# A nanobody against a PIN domain helix

A helix with alanine and glycine on its exposed face gives a binder few side chains to grip. This site, on a PIN domain-containing protein from the Rhizobium/Agrobacterium group, posed that problem, with hydrophobic and polar groups mixed around it.

Target sequence: MRVLLDTHMIIAIVQRKLTDRFPDVQRVLLDAATEGFVSVASLWEIAIKTRLGKLQPGLTLDVIPAYLQGTGLKILPIDIAHVITAADPEPETRDPFDRLLLAQCKVEGLQLATVDRLLADHPLALRL

Starting nanobody: EVQLVESGGGLVQAGGSLRLSCVASGITSSLNAAAWYRQPPGNERDWVATIVKDVIGYADSVKGRFTVSRDNAKNTLYLQMNSLEPEDTATYYCWDFDAEIWGQGTLVTVSS

In silico complex, binder last:
């Protein structure tokens, strides 16, 4: 399966807390048939929150992409199609990062791994 | 204090092979999460490969040609470089994610 991780799960990976916080996601990612993705949108959200002092990721921003790739994740860039495609069906969230992640899932044929209550019932969300 | 020392660089002809080593010393070093980077002459430092525990990611430009391995007993990270091209000419650096330190670098020169 092809899975896009939400920003909370990426933060947990960078902080080395994925198994503790999201054991079901860890299990999905350990399956050899699973392709895991991290969006540049999530990296941008992390950078913003870190610069605002709202997040301490535990690694310098410069090396976070290399770290994530070393855990087996693929980095998904943001393309024009991702930004102009509506998050459909309309999600309950108003968060622009989460809406972009859903649009990327639609365009790229991915399922969103999330525990966010506003996203978990969305048709593109991975059932955990 | 933790220190990283790279070695194994040198001059090699295109198509050749080299094996780089990065030895970690100090009280708390383990290289459980470590990376190889390279800095071509006159350019910025580029990511090459990362190992976290037993999972390894490679940059597209080196995939299939370079292999990372680790010897925990020796606190040593290796980079086996095969099918070297002139574009691989760079100073190669080791990075430890836990200690947040760089090594001093080892120069690799690939001649045509």
């Amino acid at each position: 399966m092809r899975v896009l991780l939400d920003t909370h799960m990426i933060i947990a990976i960078v902080q080395r807390k994925l198994t503790d916080r999201f054991p079901d996601v860890q299990r999905v990612l350990l399956d050899a048939a699973t392709e895991g993705f991290v969006s540049v949108a999530s990296l941008w959200e992390i950078a913003i929150k870190t610069r605002l002092g709202k997040l301490q990721p535990g690694l310098t921003l410069d090396v976070i992409p290399a770290y994530l790739q070393g855990t087996g994740l693929k980095i998904l860039p943001i393309d024009i199609a991702h930004v102009i495609t509506a998050a459909d069906p309309e999600p309950e969230t108003r968060d622009p990062f989460d809406r972009l992640l859903l649009a990327q899932c639609k365009v790229e044929g991915l399922q969103l791994a999330t525990v966010d209550r506003l996203l978990a019932d969305h048709p593109l969300a991975l059932r955990l | 204090e933790v220190q990283l020392v790279e070695s194994g660089g040198g001059l090699v002809q295109a198509g050749g092979s080299l094996r780089l080593s990065c030895v970690a010393s100090g009280i708390t070093s383990s290289l459980n999460a470590a990376a190889w980077y390279r800095q071509p002459p006159g350019n910025e430092r580029d990511w090459v490969a990362t190992i976290v525990k037993d999972v390894i990611g490679y940059a597209d430009s080196v995939k299939g040609r370079f292999t990372v391995s680790r010897d925990n007993a020796k606190n040593t990270l290796y980079l086996q470089m095969n099918s070297l091209e002139p574009e691989d000419t760079a100073t190669y650096y080791c990075w430890d994610f836990d200690a947040e330190i760089w090594g001093q670098g080892t120069l690799v020169t690939v001649s045509s």

All structures and binding outcomes here came from computation, not experiment. Residues are numbered sequentially along each chain, not by an antibody scheme. Each trial made one or more swaps in the template, the best nanobody so far, and was compared with it.

## CDR2 and CDR3 along the helix

Trial 1 put threonine in place of Ile56, a CDR2 residue that grazed target Gly70. The variant ranked far worse and had no reliable pose. So faint a contact did not explain the loss.

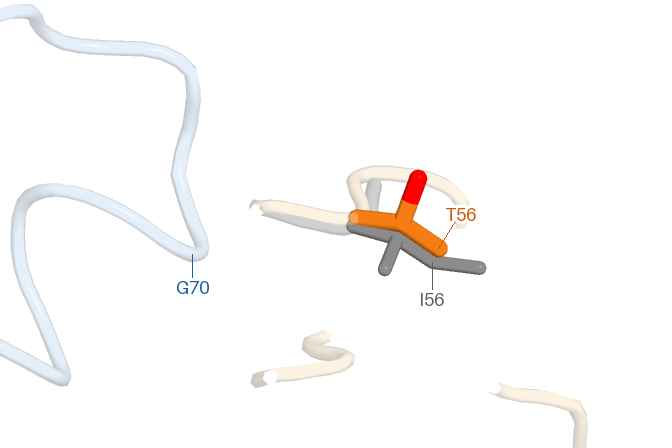
Threonine (orange) in place of Ile56 (gray), overlaid on the template's pose beside target Gly70 (blue). Throughout, dashed lines are the polar contacts of just the one model drawn; some don't hold up in repeat predictions, and the text doesn't count them.

Trial 2 put tyrosine in place of Phe97, whose ring reached from CDR3 to target Leu59, Val63, Ala66 and Tyr67. The modelled interface deteriorated sharply. No pose was convincing, perhaps because this hydrophobic patch could not accommodate the added hydroxyl.

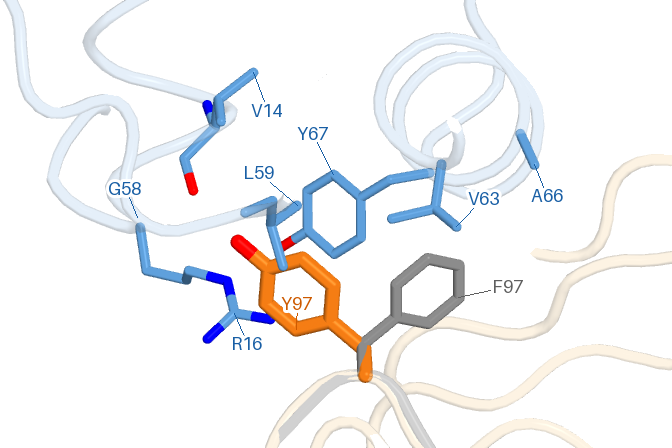
Tyrosine in place of Phe97, overlaid on the template's pose among target Leu59, Val63, Ala66 and Tyr67.

Trial 3 tried leucine in place of Val55, which rested against target Thr71. This was a far better predicted binder and became the template. Leucine met the same threonine, so the contacts alone left the gain unexplained.

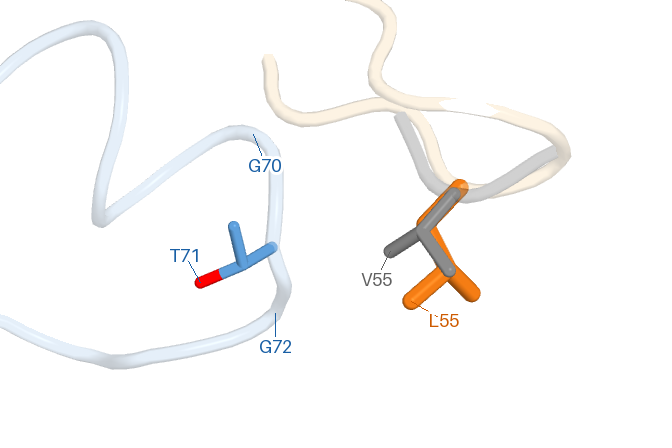
Leucine in place of Val55, with target Gly70, Thr71 and Gly72.

Trial 4 put glycine in place of Asp98, the salt-bridge partner of target Arg16. The design ranked far worse. It could not be placed reliably, possibly because nothing in this template made up for the lost charge pair.

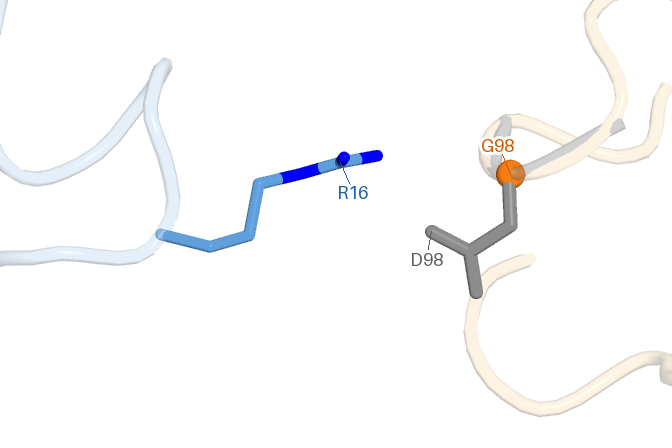
Glycine in place of Asp98, overlaid on the template's pose beside target Arg16.

Trial 5 tested methionine in place of Trp95, which lay against target Val63. A much poorer predicted binder resulted. Methionine still reached Val63, but the pose shifted: binder Trp47 and Thr50 left target Ala66 for Gly70, and binder Tyr37 hydrogen-bonded to the Ala66 backbone. The flexible chain may have positioned the nanobody less well.

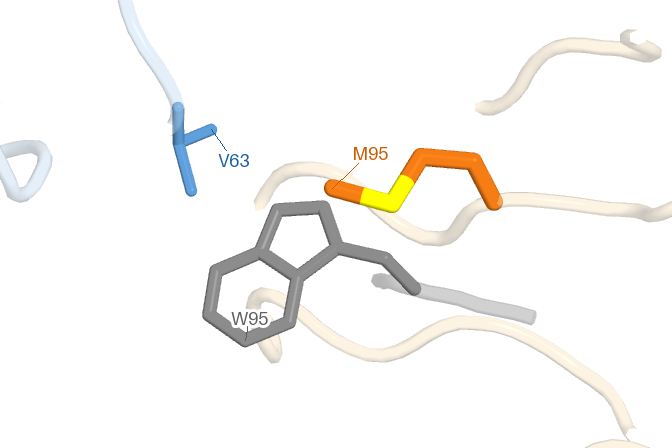
Methionine in place of Trp95, with target Val63.

Trial 6 combined aspartate in place of Lys53, which had no stable target contact, with threonine in place of Ile56, which brushed target Gly70. The modelled interface improved, and both swaps were kept. Asp53 found no steady partner, Thr56 skimmed target Gln69 and Gly70, and binder Ala33 gained packing against target Tyr67. Since Thr56 alone had hurt, the change at 53 probably helped, perhaps by removing positive charge near target Arg16.

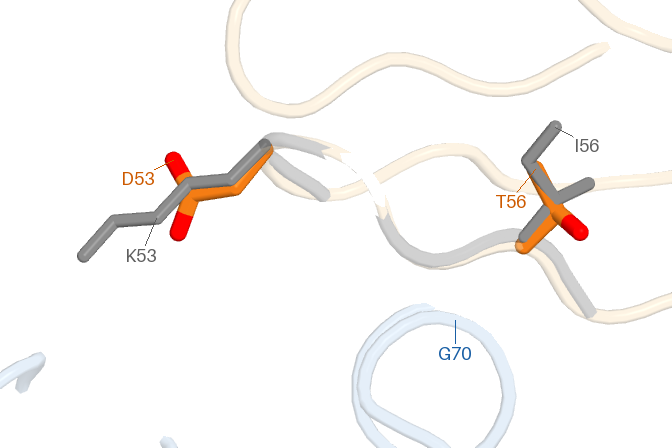
Aspartate in place of Lys53 and threonine in place of Ile56, with target Gly70.

## The helix face and its neighbouring loops

Trial 7 put methionine in place of Phe97, on the hydrophobic patch, and leucine in place of Glu100, which lightly touched target Gly58, Leu59 and Thr60. The pair ranked far worse, with no dependable pose. Losing the ring was a plausible cause, though neither swap was tested alone.

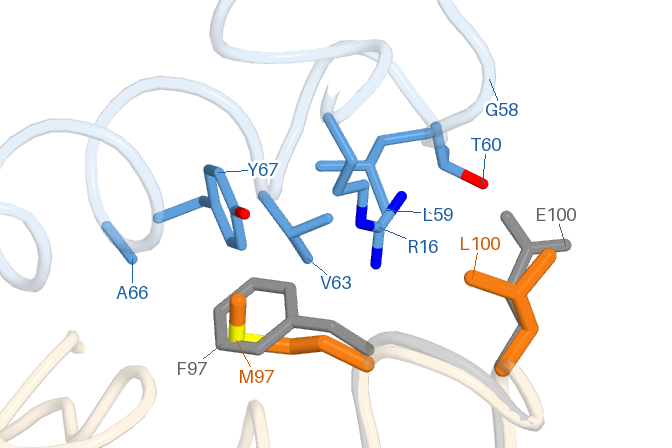
Methionine in place of Phe97 and leucine in place of Glu100, overlaid on the template's pose near target Leu59, Thr60, Val63 and Tyr67.

Trial 8 paired leucine in place of Thr50 with tryptophan in place of Asp98. Thr50 had packed against target Ala66 and Gly70 and hydrogen-bonded to the Ala66 backbone, while Asp98 bridged to target Arg16. The modelled interface deteriorated badly, leaving no credible pose. Added bulk or lost polar contacts at either position could have been responsible.

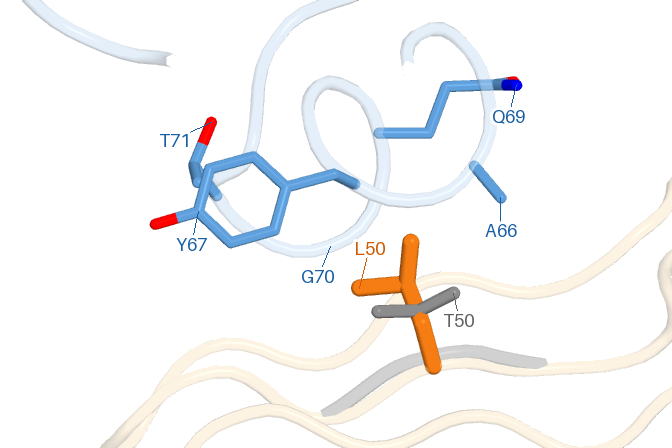
Leucine in place of Thr50, overlaid on the template's pose near target Ala66 and Gly70.

Trial 9 tried leucine in place of Trp95, the neighbour of target Val63. It ranked better and became the template. Leucine kept that contact, binder Tyr37 settled against target Ala66, and binder Glu100 hydrogen-bonded to the backbone and side chain of target Thr60. A compact, branched side chain may have allowed closer seating without methionine's flexibility.

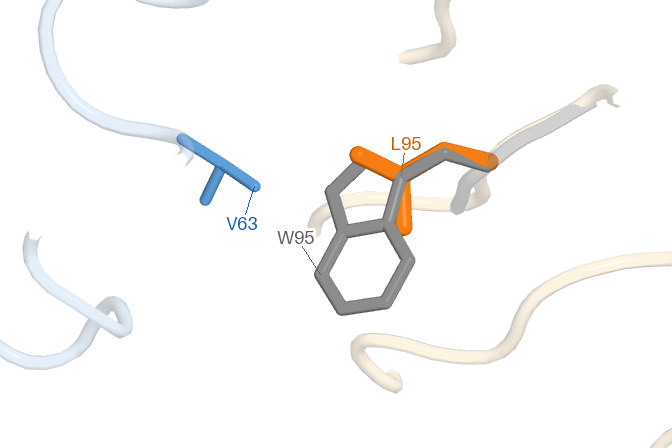
Leucine in place of Trp95, with target Val63.

## The helix end and the arginine loop

Trial 10 put phenylalanine in place of Leu55, on target Thr71, and threonine in place of Leu95, on target Val63. This was a poorer predicted binder. Phe55 reached target Leu30, Thr71 and Gly72, and binder Val52 gained a backbone hydrogen bond with target Gly70. However, Thr95 had no stable contact, binder Tyr37 and Phe97 left target Ala66, and binder Glu100 lost its bond to the target Thr60 backbone. The losses around position 95 may have outweighed the gains.

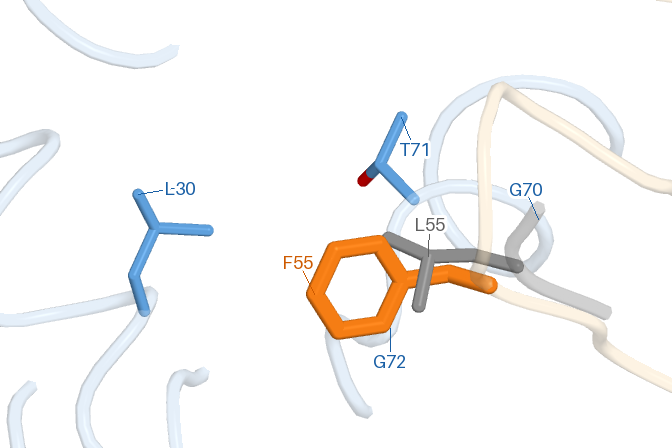
Phenylalanine in place of Leu55, with target Leu30, Thr71 and Gly72.

Trial 11 combined serine in place of Val52, which covered target Tyr67, Gly70 and Thr71, with tyrosine in place of Asp98, the partner of target Arg16. The design ranked far worse. Ser52 retained only Tyr67, while Tyr98 lay against target Arg16, Gly58 and Leu59 and hydrogen-bonded to the target Val14 backbone. The pose shifted, drawing binder Tyr37 and Trp47 off target Ala66. Either swap could have unseated the nanobody.

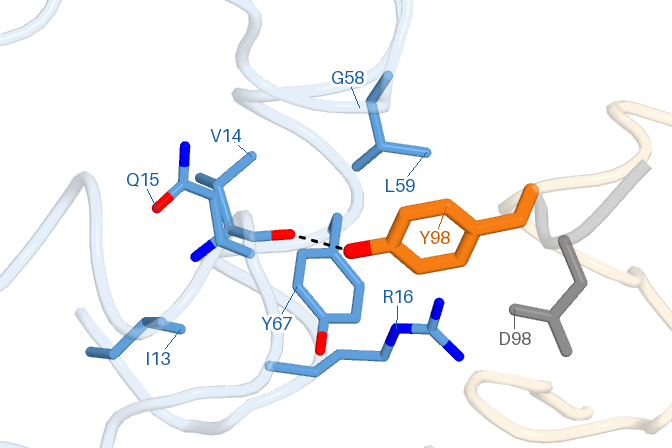
Tyrosine in place of Asp98, with target Val14, Arg16, Gly58 and Leu59.

Trial 12 put serine in place of Leu55, against target Thr71, and glycine in place of Asp98, still bridged to target Arg16. The modelled interface improved, and both swaps entered the template. Ser55 stayed on Thr71, and Gly98 made no lasting contact. In this design binder Asp53 formed a salt bridge with Arg16, which may explain why Gly98 was tolerated here but not in trial 4. Neither swap could be credited alone.

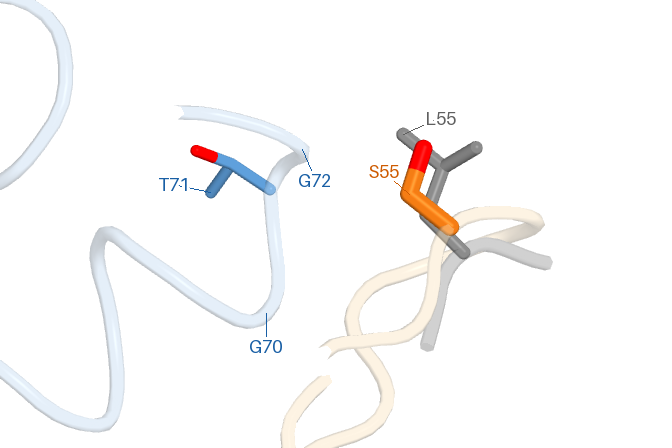
Serine in place of Leu55, with target Gly70, Thr71 and Gly72.

## The hydrophobic patch and the polar rim

Trial 13 tested tryptophan in place of Phe97, which sat among target Leu59, Val63, Ala66 and Tyr67. The result was a far poorer predicted binder, with no trustworthy pose. The double ring was probably too large for the space.

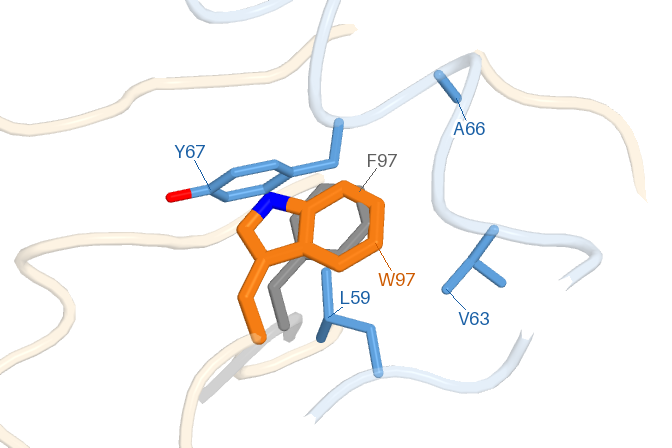
Tryptophan in place of Phe97, with target Leu59, Val63, Ala66 and Tyr67.

Trial 14 put glycine in place of Asn32, a CDR1 residue that just reached target Arg16. The ranking hardly moved, and the template stayed. Glycine made no steady contact, suggesting that the asparagine had contributed little.

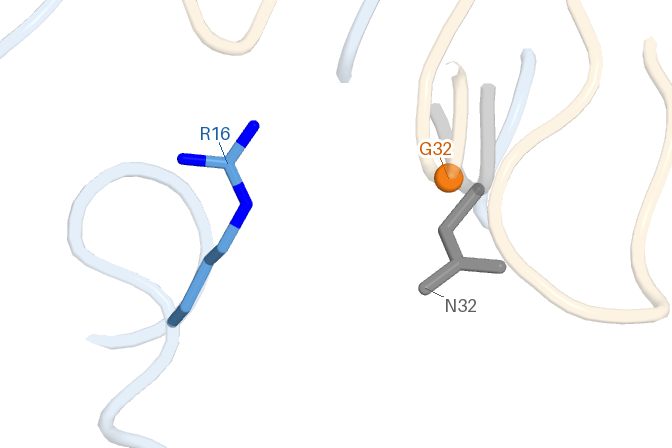
Glycine in place of Asn32, with target Arg16.

Trial 15 tried glutamate in place of Phe97, the ring covering the target's hydrophobic patch. It ranked far worse and could not be positioned with confidence. Burying a carboxylate among nonpolar side chains was probably costly.

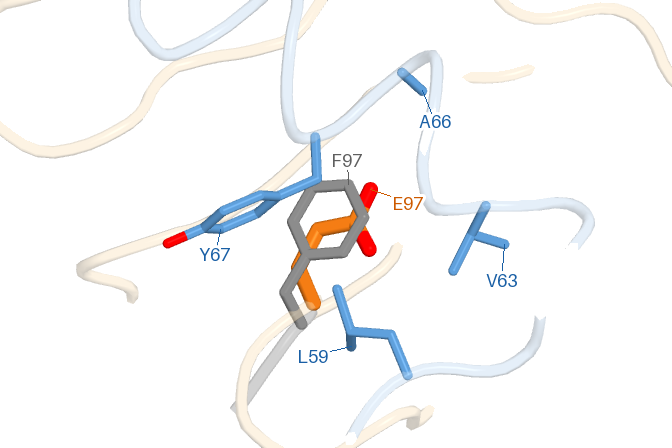
Glutamate in place of Phe97, overlaid on the template's pose among target Leu59, Val63, Ala66 and Tyr67.

Trial 16 put aspartate in place of Ser55, which touched target Thr71. The modelled interface deteriorated greatly, and no reliable pose emerged. As both leucine and serine had served here, charge was a likelier cause than size: backbone carbonyls at a helix's C-terminal end tend to disfavor nearby acids.

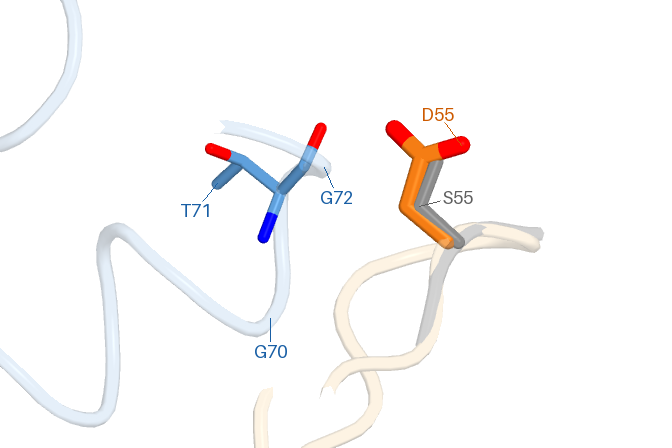
Aspartate in place of Ser55, overlaid on the template's pose near target Gly70, Thr71 and Gly72.

Trial 17 combined valine in place of Ser55, on target Thr71, with arginine in place of Glu100, which packed against and hydrogen-bonded to target Thr60. Together they gave a much poorer predicted binder. Val55 touched target Gly70 and Thr71, while Arg100 left Thr60 and bonded to the target Gly58 backbone. Losing Thr60 probably mattered, but valine had also trailed leucine in trial 3, so both swaps remained suspect.

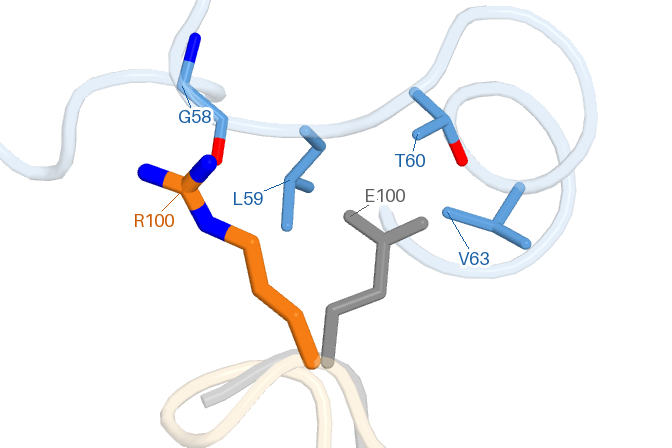
Arginine in place of Glu100, with target Gly58, Leu59 and Thr60.

## The whole interface

The best design came from trial 12 and ranked far better than the start, with a confidently predicted interface. Its new residues were Asp53, Ser55, Thr56, Leu95 and Gly98.

Final nanobody: EVQLVESGGGLVQAGGSLRLSCVASGITSSLNAAAWYRQPPGNERDWVATIVDDSTGYADSVKGRFTVSRDNAKNTLYLQMNSLEPEDTATYYCLDFGAEIWGQGTLVTVSS

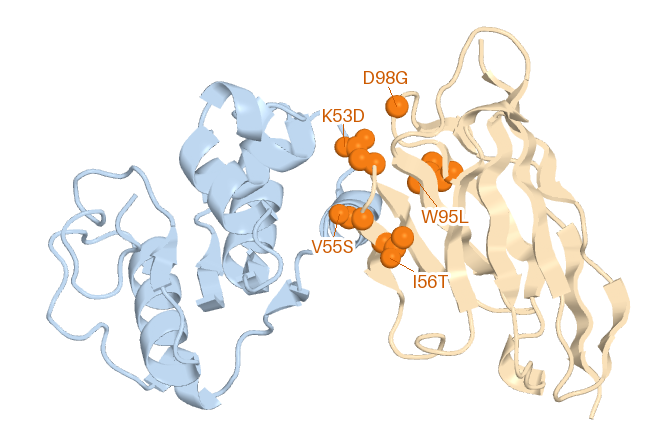
The final complex, with the target pale blue, the binder pale orange and side chains that differ from the start as orange spheres.

The predictions favored a closely fitted hydrophobic centre: binder Phe97 on target Leu59, Val63, Ala66 and Tyr67, with leucine at binder position 95 against Val63. Binder Ala33, Tyr37, Trp47, Thr50 and Val52 lined the helix, with Thr50 bonding to its backbone, although none of these was swapped alone.

At the rim, they favored binder Glu100 facing target Thr60, uncharged leucine or serine at binder position 55, and an acid within reach of target Arg16, supplied from binder position 53 or 98. They disfavored tyrosine, tryptophan or glutamate at binder position 97, methionine at 95, aspartate at 55, and leaving target Arg16 without an acidic partner.